A binder that docks against β-strands faces a chemical problem: it must cover exposed nonpolar side chains while accommodating the polar groups around them, which would otherwise bond to water. Here the strands belong to a bacterial DUF1349 domain-containing protein, and the binder is a helical miniprotein of 68 residues. All structures and outcomes are computed, with no experiment behind them.

Target sequence: MSWMNEPPSWRVEDDVLTVTTGDRKDFWRHTHYGFVHDDGHFLSAEATGDFTAQVTFDGDYLEQYDQAGLMLRADEENWVKAGTEFVHGGLNVSTVVTRGHSDWSVASLPRTGGSFAPVTIRAIRTGDTVNVQYLDGWGSWRLLRLAYLPLGETCRVGVMCCSPQREGFRTVFRDFSVSPEIPGDDHA

Starting binder sequence: RSILYQLLELILANNPNDEAAEKLIKHASPKMRKKMEALAEEYRRDAAAGIGAGETPQERLERFARRR

Predicted complex (target, then binder):
């Protein structure tokens, strides 16, 4: 099955995936809040060895923690989600790295033209590391997170979205790719 | 290209005969479905002919990428 926790509504038209989330969906393990949620939406396939995954996406961010982006996942205790997250009325680039427990970081995105623009994220997997980067407003790749995360020879890679505080968060994804090519180190 | 097409490439590279491919193809638009069916047929034809025997999924992806 390509979906983990299939959302109530999704479609693909003109190479754009549109997803509407279910009620109170999230990926999180323990840290600070004490709970485990593993009911976020994840459309994926297996990838083997080293790779670069990339996607461009947007959402109708409204409620706290509305989020969308990429996910790499070995199992319930070993995964990374990376993308955007709506926090206190602002959009952030966000990474949660989970090795038994979740480890969260955010950085604010500057507004352009008074609304949120689509964001491009890539995750570069080499061995036991995942390098998460985002494309800034000037077309440069910026490092968001370099993480130790042993995912094994084969892991799942794809797009994810969550809405921990509501249902009906709409996201769109385009230009998803997974490539064996690894960008040079000067992008880290 | 469609996320369904990208996911299909990963599925076929891992196992050309994986039944999950058909589930993805059913969700594609008619135009994209035709492209996806052609891709699956290409992978399966190579496998049936013994082309690429012993390849890892990554090597198989690279071989098909070079054809394009």

Each trial modifies the template, meaning the best design so far, and is judged against it.

## Trial 1: I3R and L7I

In binder helix 1, I3 rests against target L17, L43, V159 and F176, and L7 against target L43, S44, A45 and F176. Our model suggests that I3R and L7I together hinder recognition of the target. No reliable complex emerges. Burying a charge and adding a β-branched side chain to a helix could both be costly, but their effects cannot be separated.

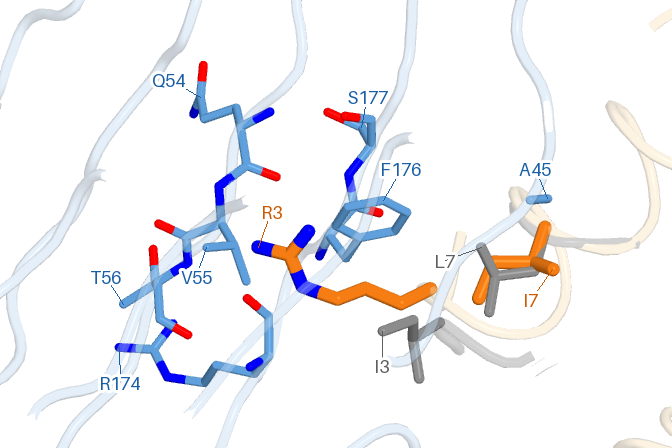
I3R and L7I overlaid on the template's pose, with old side chains gray, new ones orange, and target residues, including A45, F176 and S177, blue. In every panel, a dashed line is a polar contact in that particular model; only those that persist from model to model count as bonds in the text.

## Trial 2: N14Q

Binder N14, in helix 1, only grazes target E46. For the N14Q variant, predicted affinity rises sharply. Q14 lies against E46 and hydrogen-bonds to both it and target T48, so the extra methylene probably brings the amide within reach of these partners. This variant becomes the template.

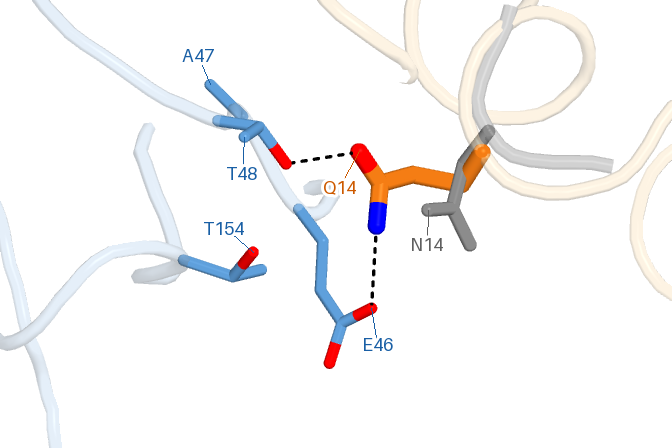
N14Q with target E46, A47, T48 and T154.

## Trial 3: M32Y

Binder M32, in helix 3, makes marginal contact with target D15. M32Y is expected to lower affinity greatly. The variant cannot be placed with confidence. So slight a contact explains little, although a rigid ring might disturb the binder's own packing.

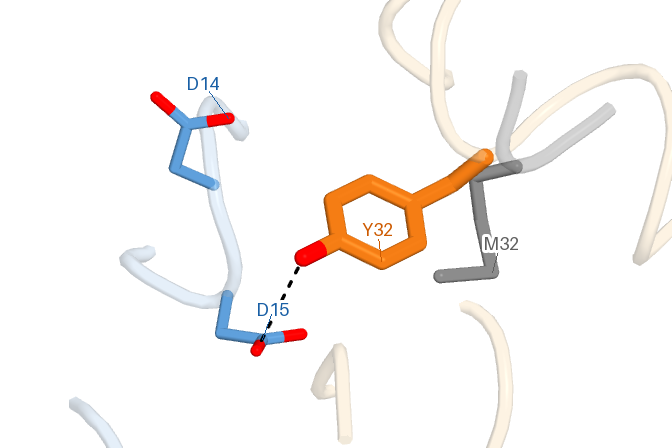
M32Y with target D14 and D15.

## Trial 4: Q58E

In the template, Q58 of helix 4 hydrogen-bonds to the backbone of target D50. With Q58E in place, predicted binding is much weaker, and the docking is uncertain. Glutamate keeps the shape of glutamine but plausibly suffers repulsion from the acidic D50.

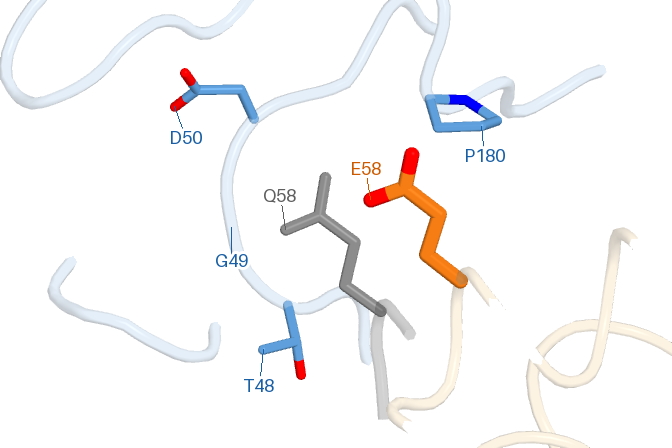
Q58E with target T48, G49, D50 and P180.

## Trial 5: P57H

Binder P57, also in helix 4, sits against target T48. Our model suggests that P57H severely hinders recognition. No dependable pose results. The larger imidazole may fit poorly here, or the backbone may need proline's rigidity.

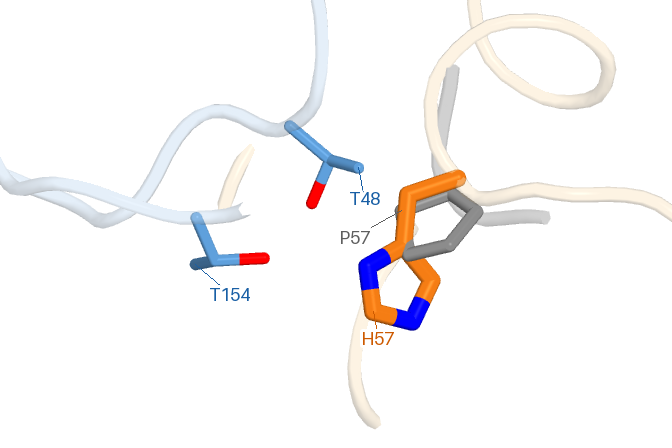
P57H overlaid on the template's pose, with target T48 and T154.

## Trial 6: Q58R

Arginine now replaces binder Q58, the partner of the target's D50 backbone. For this variant, predicted affinity stays about level, and the template is retained. R58 loses the hydrogen bond and only brushes target T48, D50 and P180. The bond therefore seems dispensable, perhaps because a positive charge near D50 compensates.

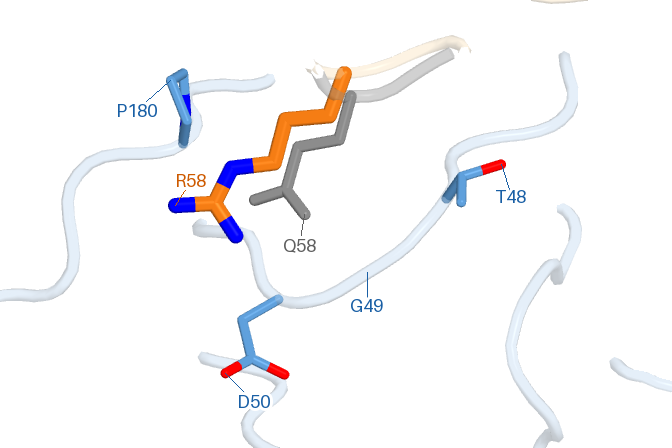
Q58R with target T48, G49, D50 and P180.

## Trial 7: I11A

Binder I11, in helix 1, scarcely reaches target A45. I11A is expected to leave affinity essentially intact. A11 lightly touches target M1 and A45, while binder L7 and L8 gain contact with M1, and binder L24 with target W10. Either the isoleucine contributes little or these adjustments offset its loss. The template keeps I11.

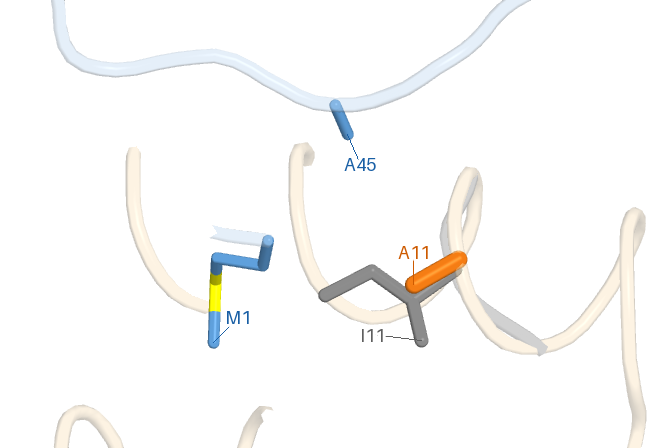
I11A with target M1 and A45.

## Trial 8: L24F

In the template, L24 of helix 2 has no consistent contact with the target. With L24F in place, modelled binding is far weaker, and no convincing complex forms. The contacts offer no explanation, but leucine may help the binder's helices fit together.

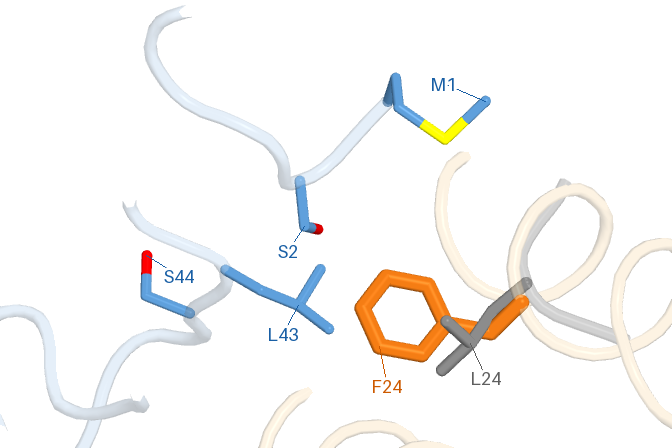
L24F with target M1, S2, L43 and S44.

## Trial 9: Q14S

Binder Q14 hydrogen-bonds to target E46 and T48. Our model suggests that Q14S strongly impairs recognition, leaving the pose unresolved. Serine, like the original asparagine, is probably too short to bridge these partners, so polarity alone appears insufficient.

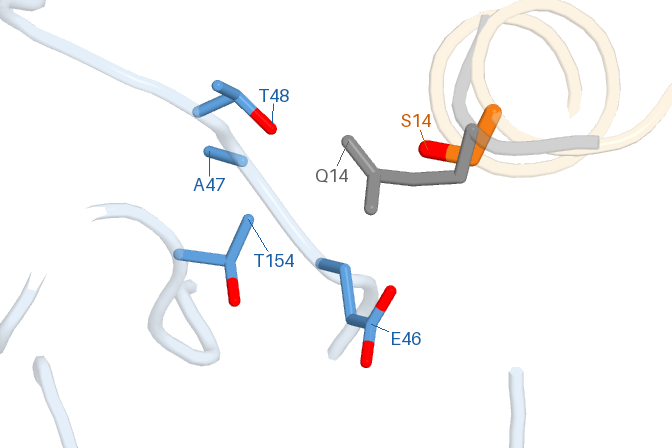
Q14S with target E46, A47, T48 and T154.

## Trial 10: Q58Y

This replacement exchanges the amide of binder Q58, bonded to the target's D50 backbone, for a phenol. For the Q58Y variant, predicted affinity falls steeply, with no trustworthy pose. Since arginine is tolerated without that bond, the likelier cause is a broad, stiff ring that fits the target loop poorly.

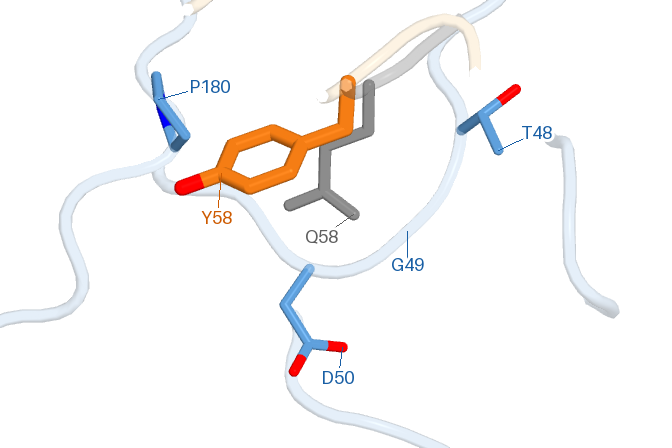
Q58Y overlaid on the template's pose, with target T48, G49, D50 and P180.

## Trial 11: L10N

Binder L10, in helix 1, covers target A45 and V178. L10N is expected to reduce affinity greatly, and the model finds no settled arrangement. Asparagine branches much as leucine does, but its amide would presumably give up water for little return on this nonpolar patch.

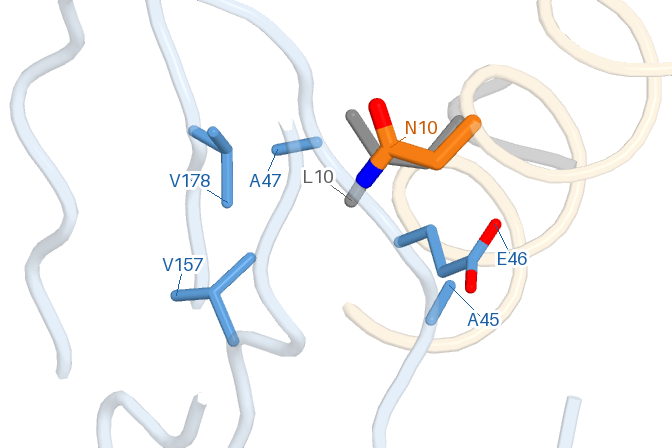
L10N overlaid on the template's pose, with target residues including A45, V157 and V178.

## Trial 12: L24M

Methionine replaces binder L24, which lacks a steady partner on the target. With L24M in place, computed binding is much weaker than for the template, and the placement is unreliable. Both methionine and phenylalanine are nonpolar, which suggests that leucine's particular shape matters, possibly within the binder's fold.

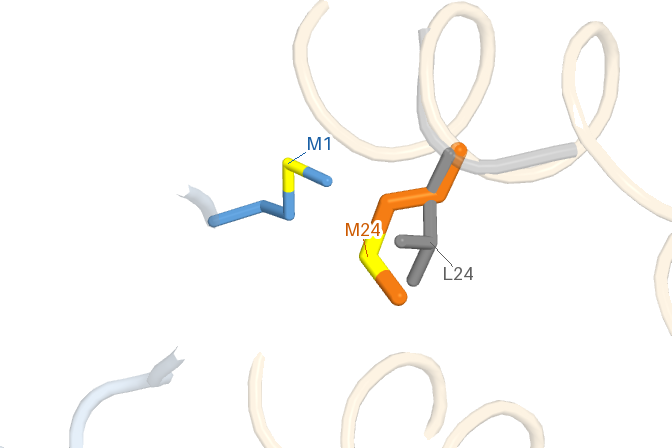
L24M overlaid on the template's pose, with target M1.

## Trial 13: K23E

Binder K23, in helix 2, makes no lasting contact with the target. Our model suggests that K23E enhances recognition. E23 makes none either, so direct contacts do not explain the gain. The charge reversal may improve the electrostatic balance of a lysine-rich stretch of the binder. The replacement joins the template.

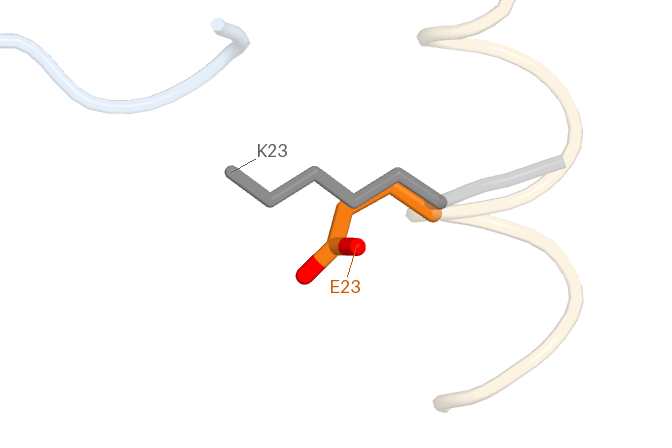
K23E, with no target residue near enough to be drawn.

## Trial 14: P57A and Q58R

Binder P57 leans on target T48, and Q58 bonds to the backbone of target D50. For the variant with P57A and Q58R, predicted affinity falls. A57 only skims T48, and R58 only skims target P180. Q58R alone is neutral on an earlier template, which points toward the loss of proline, although the pair may act jointly.

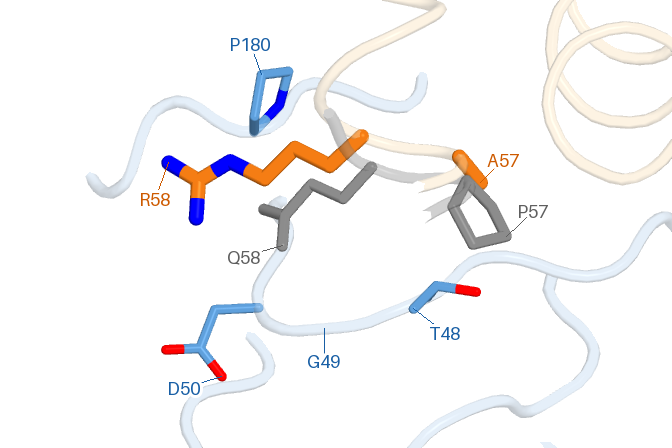
P57A and Q58R with target T48, G49, D50 and P180.

## Trial 15: A20S and E62I

Binder A20, in helix 2, has no stable target contact, and E62, in helix 4, just reaches target P180. Together, A20S and E62I are expected to raise affinity. S20 still lacks a partner, whereas I62 packs against P180. A nonpolar side chain plausibly suits the proline ring better than a carboxylate does, but neither replacement is tested alone. Both enter the template.

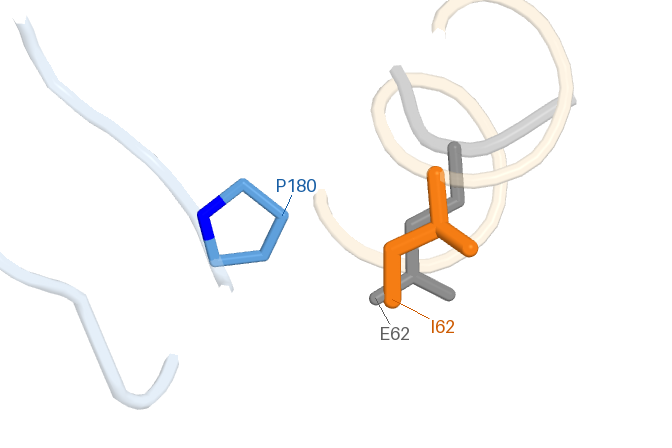
E62I with target P180.

## Trial 16: I3E

Binder I3 nestles among target L17, L43, V159 and F176. With I3E in place, predicted binding is far weaker, and no credible pose remains. A carboxylate is probably costly to bury in this hydrophobic cluster, a reading consistent with the earlier variant carrying arginine here.

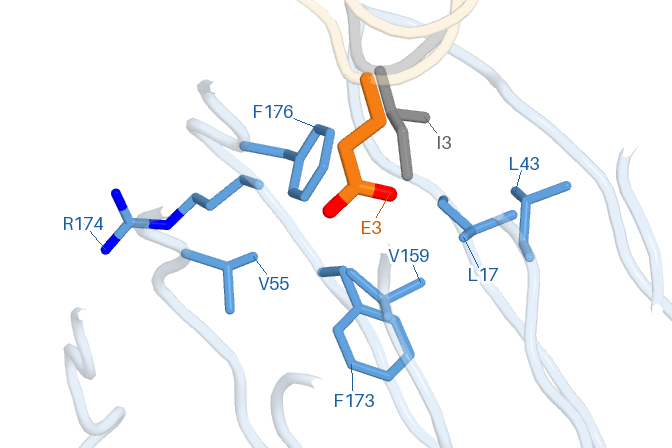
I3E overlaid on the template's pose, with target residues including L17, L43, V159 and F176.

## What the target asks of a binder

The best design is the template from trial 15. It carries N14Q, A20S, K23E and E62I, and is predicted to bind far better than the starting binder, with a confidently modelled interface.

Final binder sequence: RSILYQLLELILAQNPNDESAEELIKHASPKMRKKMEALAEEYRRDAAAGIGAGETPQERLIRFARRR

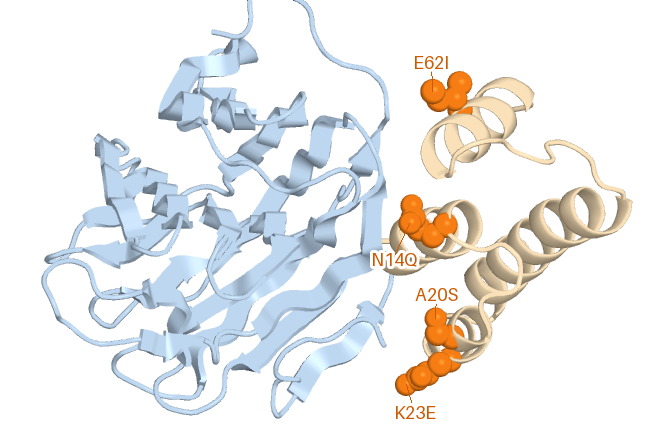
The final complex, with the target pale blue, the binder pale orange, and side chains that differ from the start as orange spheres.

The predictions favor a nonpolar face on binder helix 1, where I3, L7 and L10 cover the target strands around L43, A45, F176 and V178. Hydrogen bonds flank this face: binder Q6, never varied, reaches the backbone of target V178, and position 14 does best with glutamine, which in the final complex bonds to target T48 and rests on E46.

On binder helix 4, they favor proline at 57 against target T48, glutamine or arginine at 58 near target D50, and isoleucine at 62 on target P180, the last tested only alongside S20. On helix 2, they favor leucine at 24 and glutamate at 23, which meets target M1 in the final complex.

The replacements they disfavor in the binder are a charge at 3, a polar group at 10, a short side chain at 14, an acid at 58, methionine at 24, and the aromatic rings tried at 24, 32, 57 and 58.